Designing a minibinder against RPABC3

The target is the eukaryotic DNA-directed RNA polymerases I, II, and III subunit RPABC3.

Target sequence: MSTDNILFQDIFDIKDLDPQGKRFDRVSRLVARSENYEMDLTLDFNAEIYPLKVGEKFSLVLASSLSLEANANSSGVEKKESWRERAPGERDLSDEYEYVMFGKVYRYEDSNKGASAGQQVSVYVSYGGLLMCLEGDYRHLQNLTVGENIYLLIRK

Starting minibinder sequence: MEEKEFKDKEEFVEYAYENYGIPPERMLDPDDLGEFDAKSKKITIQLYYDEEKGKYIAKEKKQ

This is the structural model for those sequences.
């Protein structure tokens, strides 16, 4: 499979769930740390349909497109139709994952957490009101652009 | 598959809050309503605006 549409990929270890208390019946907030790149992740997700727990690991992919073949080339038009109205039997990237959300990058800023060497950034994405913050070294997050739509894909 | 249509954004946002727990203050841009789908093999939930119909759509399909 081509990875031209992959914007970010890592494995996260869940450290906490709902650290400030559960506020909604169907949605939980996870806090996780990446295994390889020292990324900190905070992510809202629908825990009713995709339960996760502290101590679990999951693979996280951020992608610009779900297409596996000729439809995989670009942004724009297919973003509004790409995953909701698939032809019966048509396959896409989501078939390899267990939980998928579609949203928009709305904020990208310097975080300078810890005041250490290396540039730290925070990237914020909204998936229809379910929020993500991904924080870490800018070198691993530079393919994410404010205003662009992205897919989040998770599997254990 | 269950589908609900809403012409009024405020009704749609309230429906999403009551049924899926999405806070109204977290919907950042009316024109950029996200879609989400849990491929856990149990359920697909899609919340979006249909420009051709001029309506907000909430779809739920259980497997």
């Amino acid at each position: 499979m081509s990875t031209d549409n992959i914007l970010f990929q890592d494995i996260f270890d869940i450290k906490d769930l709902d650290p400030q208390g559960k506020r909604f019946d169907r949605v939980s907030r996870l806090v996780a740390r990446s295994e390889n790149y020292e990324m900190d992740l905070t992510l809202d997700f629908n825990a009713e349909i995709y339960p996760l727990k502290v101590g679990e690991k999951f693979s996280l992919v951020l992608a610009s497109s779900l297409s596996l073949e000729a439809n995989a080339n670009s942004s724009g038009v297919e973003k509004k139709e790409s995953w909701r109205e698939r032809a019966p039997g048509e396959r896409d990237l989501s078939d390899e994952y267990e939980y998928v959300m579609f949203g928009k990058v709305y904020r990208y800023e310097d975080s300078n957490k810890g005041a250490s060497a290396g540039q730290q950034v925070s990237v914020y994405v909204s998936y229809g009101g379910l929020l993500m913050c991904l924080e870490g070294d800018y070198r691993h997050l530079q393919n994410l652009t404010v205003g662009e739509n992205i897919y989040l894909l998770i599997r254990k | 598959m269950e589908e609900k249509e809403f012409k009024d954004k405020e009704e749609f946002v309230e429906y999403a809050y009551e049924n899926y727990g999405i806070p109204p203050e977290r919907m950042l841009d009316p024109d950029d309503l996200g879609e989400f789908d849990a491929k856990s093999k149990k359920i697909t939930i899609q919340l979006y605006y249909d420009e051709e119909k001029g309506k907000y759509i909430a779809k739920e399909k259980k497997q």

Every structure and every effect on binding described here is predicted by computation, not measured.

Round 1 applies p.Ile22Val and p.Ile43Val to the starting binder, the first template, and the variant comes out about level in the prediction. The template has no reliable placement on the target. In the variant, loop residue Val22 grazes target Gly128, and Val43, in the third strand, rests on target Ile49. Shortening these hydrophobic side chains brings no clear benefit, so neither mutation is kept.

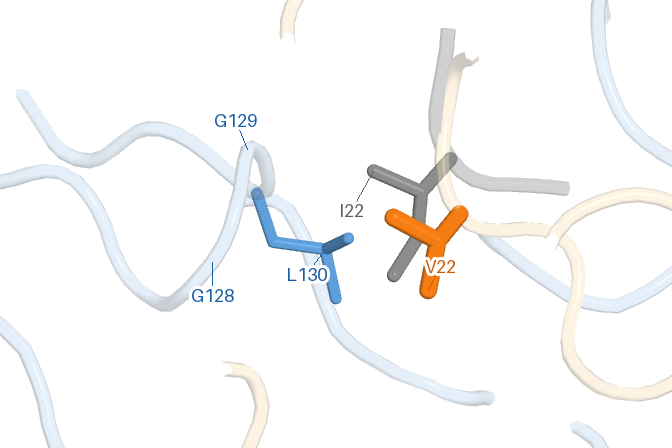
The p.Ile22Val site near target Gly128, Gly129 and Leu130, with the old side chain gray, the new one orange and target residues blue. Only one of the repeated predictions is pictured each time, with dashes for its possible hydrogen bonds; only those that persist from model to model count as bonds in the text.

Round 2 combines p.Ala38Met with p.Ile43Val and is about as likely to bind as the template, by the model. Binder Met38, a longer, flexible side chain in the second strand, reaches target Ile49 and Tyr99, while binder Val43 again meets Ile49. These plausible hydrophobic contacts yield no advantage, and the template stays.

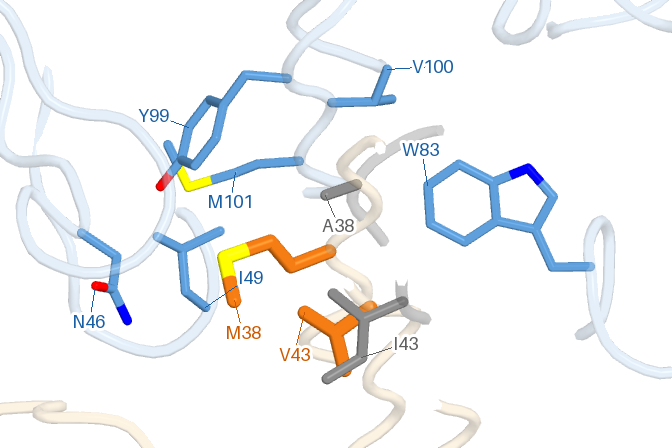
Mutations p.Ala38Met and p.Ile43Val near target Ile49 and Tyr99, with the old binder superposed on the new pose.

In round 3, p.Gly21Phe and p.Arg26His leave predicted binding essentially unchanged. One puts an aromatic ring in a binder loop, and the other shortens a basic side chain in the second helix. Neither template nor variant can be placed with confidence, so there are no contacts to compare. Both mutations are dropped.

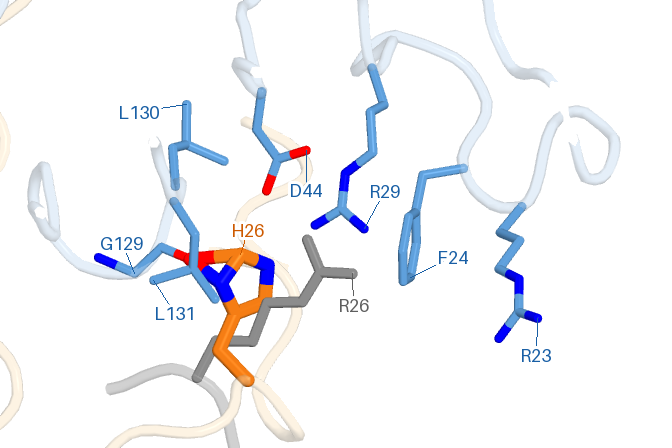
The p.Arg26His site with target Arg29, Asp44, Gly129 and Leu131.

Round 4 introduces p.Tyr17His and p.Asp32Leu, and the design is far more likely to bind, by the model. A defined pose now emerges. His17, in the binder's first helix, lies against target Phe24. Binder loop residue Leu32 packs against target Tyr106 and Ser126, with a backbone hydrogen bond to the latter. Leucine probably suits this spot because it can cover an aromatic surface without the cost of burying aspartate's charge, although the gain cannot be assigned to either mutation alone. Both enter the template.

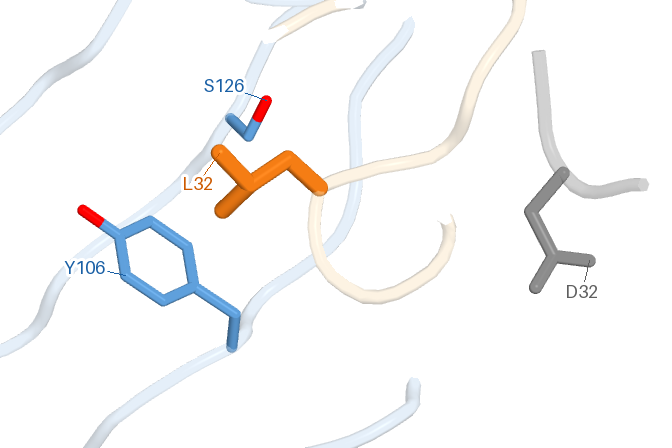
Mutation p.Asp32Leu beside target Tyr106 and Ser126, with the old binder superposed on the new pose.

With p.Leu33Gln and p.Ile45Ala, round 5 comes out behind this template in the prediction. Binder Leu33 lies in a loop across target Phe102, Gly103, Lys104 and Gly128, whereas the polar glutamine finds no lasting partner. In the third strand, binder Ile45 leans on target Ile49, but the small alanine only brushes target Trp83. Binder Lys41 also leaves target Glu98. New contacts elsewhere, including binder Leu32 with target Leu131, apparently fail to repay the lost hydrophobic packing, and the template stands.

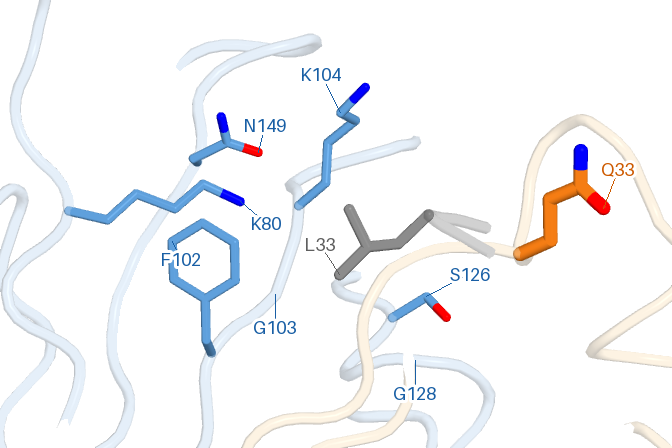
The p.Leu33Gln site with target Phe102, Gly103, Lys104 and Gly128.

Round 6 tries p.Glu18Met and p.Leu32Phe, and the variant is predicted to bind much more weakly. Binder position 18, in the first helix, keeps its backbone hydrogen bond to target Arg26. Binder Phe32 still covers target Tyr106 and Ser126 and adds Leu131, but the backbone hydrogen bond to Ser126 disappears. The bulky ring may hold the loop in a poorer position, though removing the glutamate's charge could also matter. Neither mutation is retained.

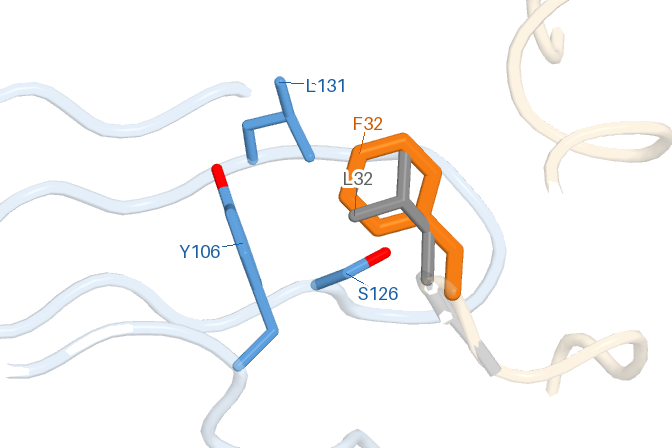
Mutation p.Leu32Phe among target Tyr106, Ser126 and Leu131.

Round 7, p.Lys39Arg with p.Ile45Phe, falls far behind in the prediction. In the binder's second strand, Arg39 reproduces the lysine's contacts with target Trp83, Ser94 and Val100, and stays close to the like-charged target Arg86. Binder Phe45, however, only skims target Asn46 and Ile49, where isoleucine sits firmly on Ile49. Binder His17 also loses target Phe24, and binder Leu33 loses target Phe102 and Gly103. A ring that fits poorly might disturb these other sites. The pair is discarded.

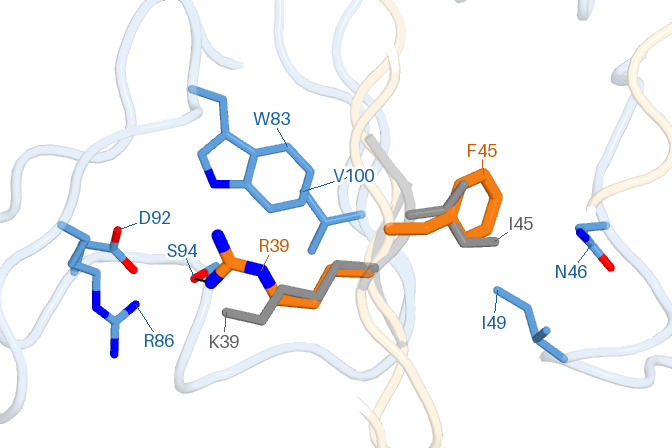
Mutations p.Lys39Arg and p.Ile45Phe with target Ile49, Trp83, Arg86, Ser94 and Val100.

In round 8, p.Arg26Ser and p.Leu32Glu make the design much less likely to bind, by the model. Binder Arg26 forms a salt bridge with target Asp44, despite the nearby positive charge of target Arg29. Serine preserves the packing on target Gly129 and Leu131 and the hydrogen bond to the Gly129 backbone, but cannot supply the bridge. Binder Glu32 gives up leucine's hold on target Tyr106 and Ser126. The pose shifts and gains backbone hydrogen bonds to target Val100 and Phe102, which seem a poor exchange. The template is unchanged.

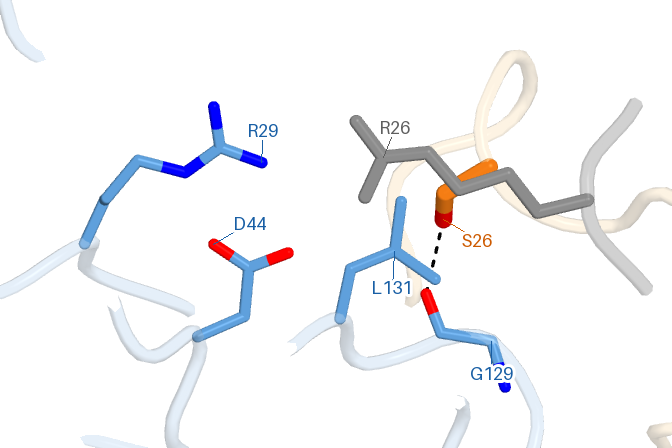
The p.Arg26Ser site with target Arg29, Asp44, Gly129 and Leu131.

Round 9 pairs p.Arg26Pro with p.Asp31Glu and is predicted to bind far more weakly. Binder Pro26 still touches target Gly129 but loses the hydrogen bond there, the salt bridge to target Asp44 and the packing on target Leu131. Proline, lacking a backbone amide hydrogen, may also strain the helix. Binder loop position 31 hardly reaches target Lys104 and Tyr106 with either acid, so proline is the likelier cause. Neither mutation goes forward.

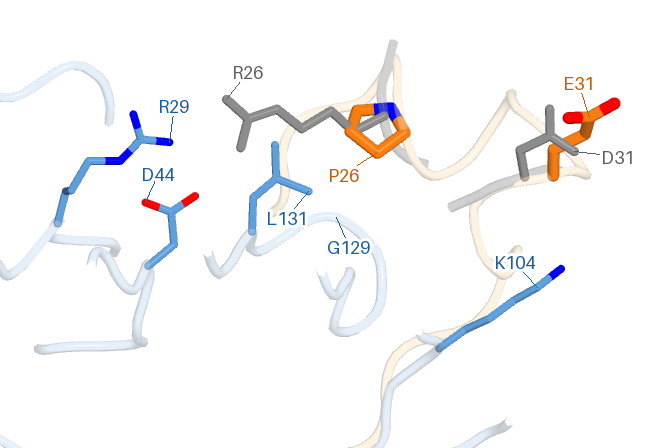
Mutations p.Arg26Pro and p.Asp31Glu near target Asp44, Lys104, Gly129 and Leu131.

After p.Tyr20Leu and p.Lys41Ala in round 10, the design is far less likely to bind, by the model. In the template, Tyr20 of the first helix lightly touches target Arg26, Val27 and Asn46, while loop residue Lys41 hydrogen-bonds to the backbone of target Asp95 and lies along target Glu98. The variant has no dependable pose at all. Losing a long, positive side chain beside acidic target residues is a reasonable explanation, but the tyrosine may also support the binder's fold. The template keeps both original residues.

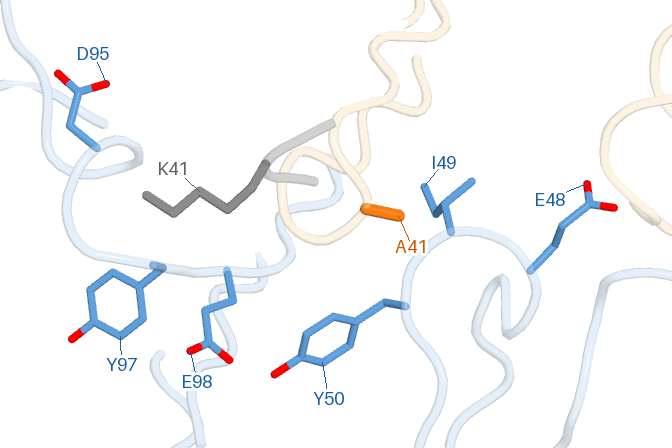
Mutation p.Lys41Ala near target Asp95, Tyr97 and Glu98, with the variant superposed on the template's pose.

Round 11 brings p.Asp37Leu and p.Gln46His, which come out ahead in the prediction. In the binder's second strand, Asp37 contacts target Trp83 and shares a backbone hydrogen bond with target Phe102. Leucine gives up that bond but packs against both aromatic residues. Binder position 46, in the third strand, moves from target Arg84 to Trp83. Elsewhere, binder Ile22, Leu32 and Glu35 gain contact with target Gly129, Leu131 and Ser82, respectively, while binder Leu33 releases target Phe102 through Lys104. Better coverage of the aromatic patch may explain the joint gain, and both mutations join the template.

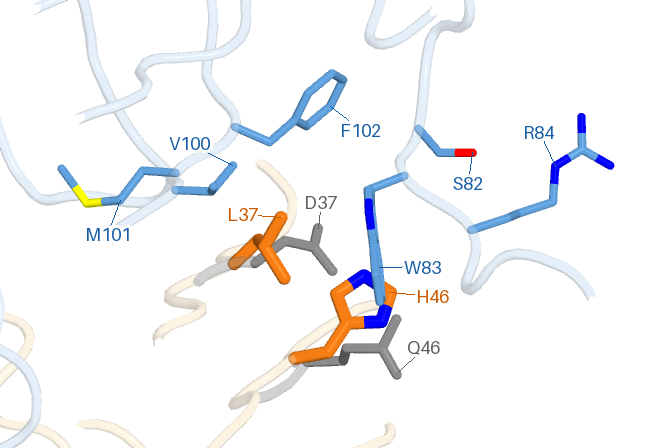
Mutations p.Asp37Leu and p.Gln46His with target Trp83, Arg84 and Phe102.

Round 12 tests p.Tyr20Thr and p.Phe36Leu, and predicted binding is much weaker. Binder Thr20, like the tyrosine, makes only glancing contact. In the second strand, binder Leu36 meets target Gly128 and Leu130 just as phenylalanine does, and binder Ile22 and Ser40 even gain interactions. The contacts do not explain this drop, though both mutations remove an aromatic ring. They are set aside.

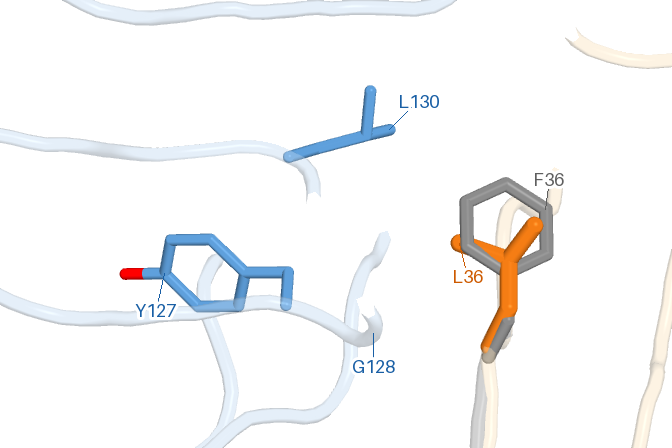
The p.Phe36Leu site beside target Tyr127, Gly128 and Leu130.

In round 13, p.Glu35Phe and p.Leu37Met put the variant far behind in the prediction. Binder loop residue Glu35 nestles against target Ser82, Trp83 and Phe102 and hydrogen-bonds to the Trp83 backbone. Phenylalanine's side chain cannot make that bond and sits only loosely here. Binder Met37 keeps leucine's partners and adds target Tyr151 and a backbone bond with Phe102. However, binder Lys41 loses its bonds to the backbone of target Asp95 and Tyr97, and binder Ile45 leaves target Ile49. These losses seem to outweigh the gains, and the template holds.

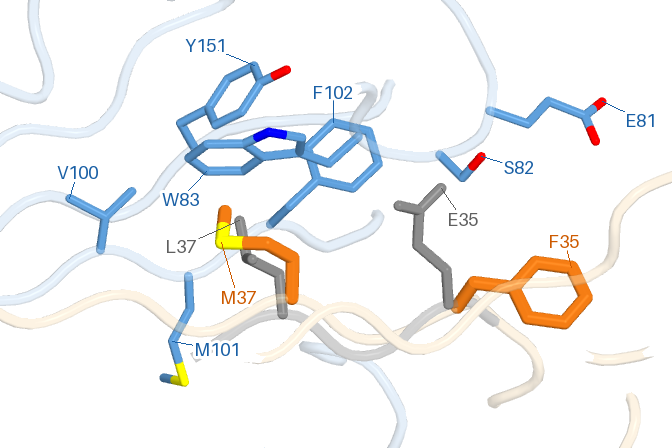
Mutations p.Leu37Met and p.Glu35Phe with target Ser82, Trp83, Phe102 and Tyr151.

Round 14 tests p.Glu2Ile and p.Phe36Tyr, and the variant is predicted to bind more tightly. Binder Tyr36 keeps the ring's packing on target Gly128 and Leu130 and adds a hydrogen bond to target Asn46, although binder Glu35 stops packing against target Trp83. Position 2, in the binder's first strand, has no persistent target contact before or after. The new hydroxyl is thus the likelier source of the gain, though it is not tested alone. The template takes both mutations.

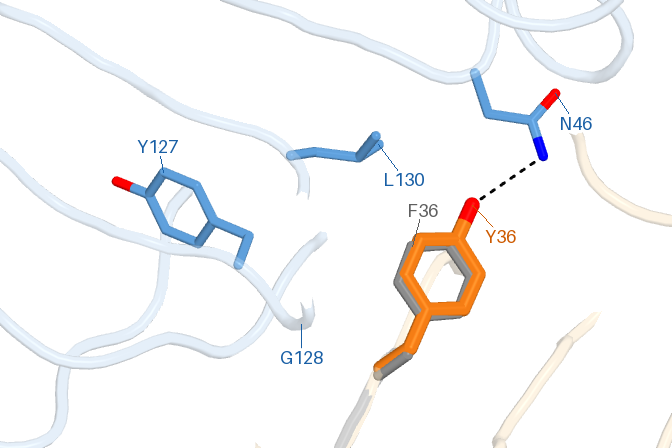
Mutation p.Phe36Tyr with target Asn46, Gly128 and Leu130.

With p.Lys39Trp and p.Thr44Gly, round 15 is much less likely to bind, by the model. Binder Trp39 retains the backbone pairing with target Val100 and now also packs against it. In the third strand, binder Gly44 loses threonine's contact with target Trp83. Binder Lys41 drops its bond to target Tyr97, while binder Ser40 gains one to target Ile49. Glycine may loosen the strand, since threonine favors that conformation, but the bulky tryptophan could share the blame. Neither is adopted.

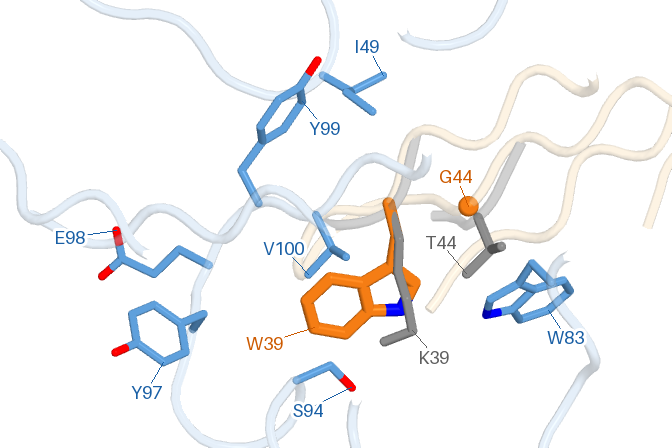
Mutations p.Lys39Trp and p.Thr44Gly near target Trp83, Tyr97 and Val100.

Round 16 combines p.Arg26Asp and p.Leu32Ala and comes out behind in the prediction. Binder Asp26 keeps only the packing on target Gly129, and its negative charge cannot pair with target Asp44. Binder Ala32 appears too short to reach target Tyr106, Ser126 or Leu131. Binder Leu33 regains target Phe102 and Gly103, which may be why the setback is not larger. The template remains as it is.

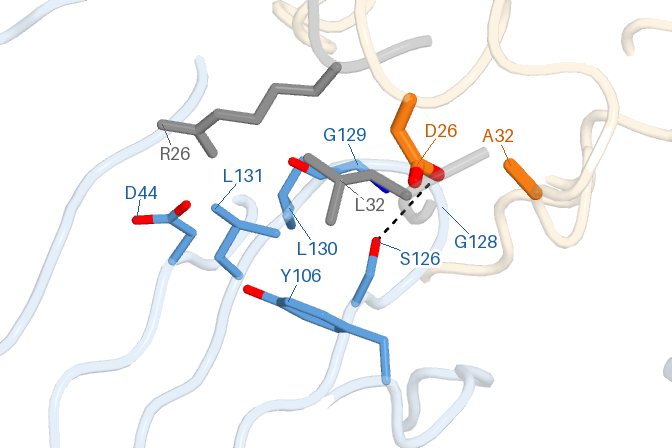
Mutations p.Arg26Asp and p.Leu32Ala with target Asp44, Tyr106, Ser126, Gly129 and Leu131.

In round 17, p.Arg26Leu and p.Glu35Leu give a design predicted to bind far more weakly. Both leucines preserve the packing of the residues they replace but lose the polar interactions: binder position 26 with target Asp44 and the Gly129 backbone, and binder position 35 with the backbone of target Trp83. Binder Leu32 also loses packing on target Ser126 and Leu131. Hydrophobic contact alone seems insufficient at one or both mutated sites, and the pair is rejected.

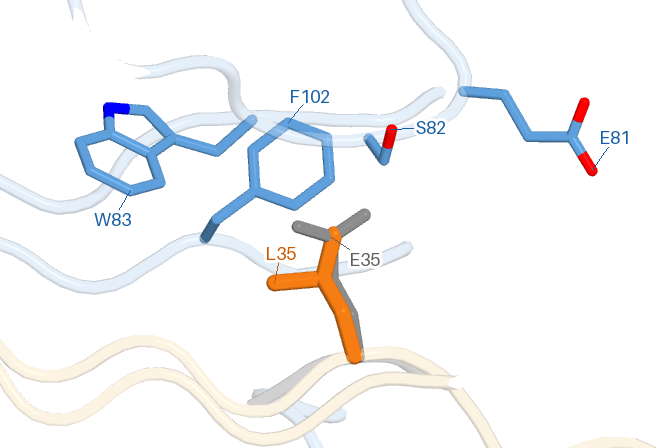
The p.Glu35Leu site with target Ser82, Trp83 and Phe102.

The best design overall is the template from round 14, which comes out far ahead of the start in the prediction and has a confidently modelled interface. It carries p.Glu2Ile, p.Tyr17His, p.Asp32Leu, p.Phe36Tyr, p.Asp37Leu and p.Gln46His.

Final sequence: MIEKEFKDKEEFVEYAHENYGIPPERMLDPDLLGEYLAKSKKITIHLYYDEEKGKYIAKEKKQ

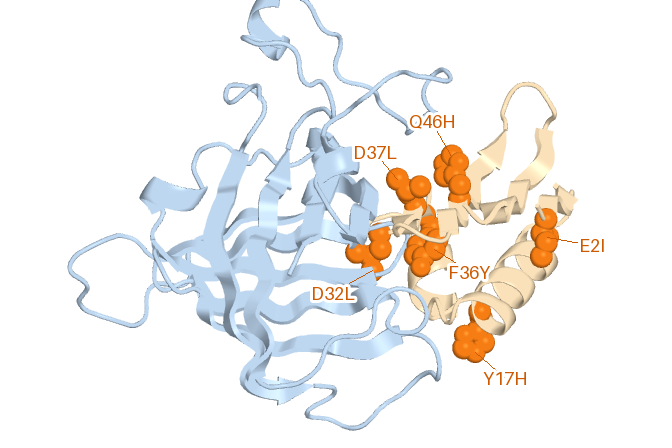
The whole final complex, with the target pale blue, the binder pale orange and side chains that differ from the start shown as orange spheres.

Because the mutations come in pairs, the preferences at single positions are inferences. The predictions favor medium-sized hydrophobic side chains on this target's nonpolar patches: binder Leu32 on target Tyr106 and Leu131, binder Leu37 on target Trp83 and Phe102, and binder Ile45 on target Ile49. At binder position 36 they favor tyrosine, which both covers target Gly128 and Leu130 and bonds to target Asn46. Binder His17 on target Phe24, and binder Thr44 and His46 on target Trp83, extend this packing, while the backbone of binder Lys39 pairs with target Val100.

Around these patches, the predictions favor long, charged side chains with specific partners: binder Arg26 for target Asp44 and Gly129, binder Glu35 for the backbone of target Trp83, and binder Lys41 for the backbone of target Asp95 and Tyr97. They disfavor designs that trade these polar anchors for nonpolar residues, put a charged, tiny or aromatic residue at binder position 32, shrink or enlarge binder Ile45, or strip the rings from binder positions 20 and 36. Proline in the binder's second helix and glycine in its third strand likewise accompany large predicted losses.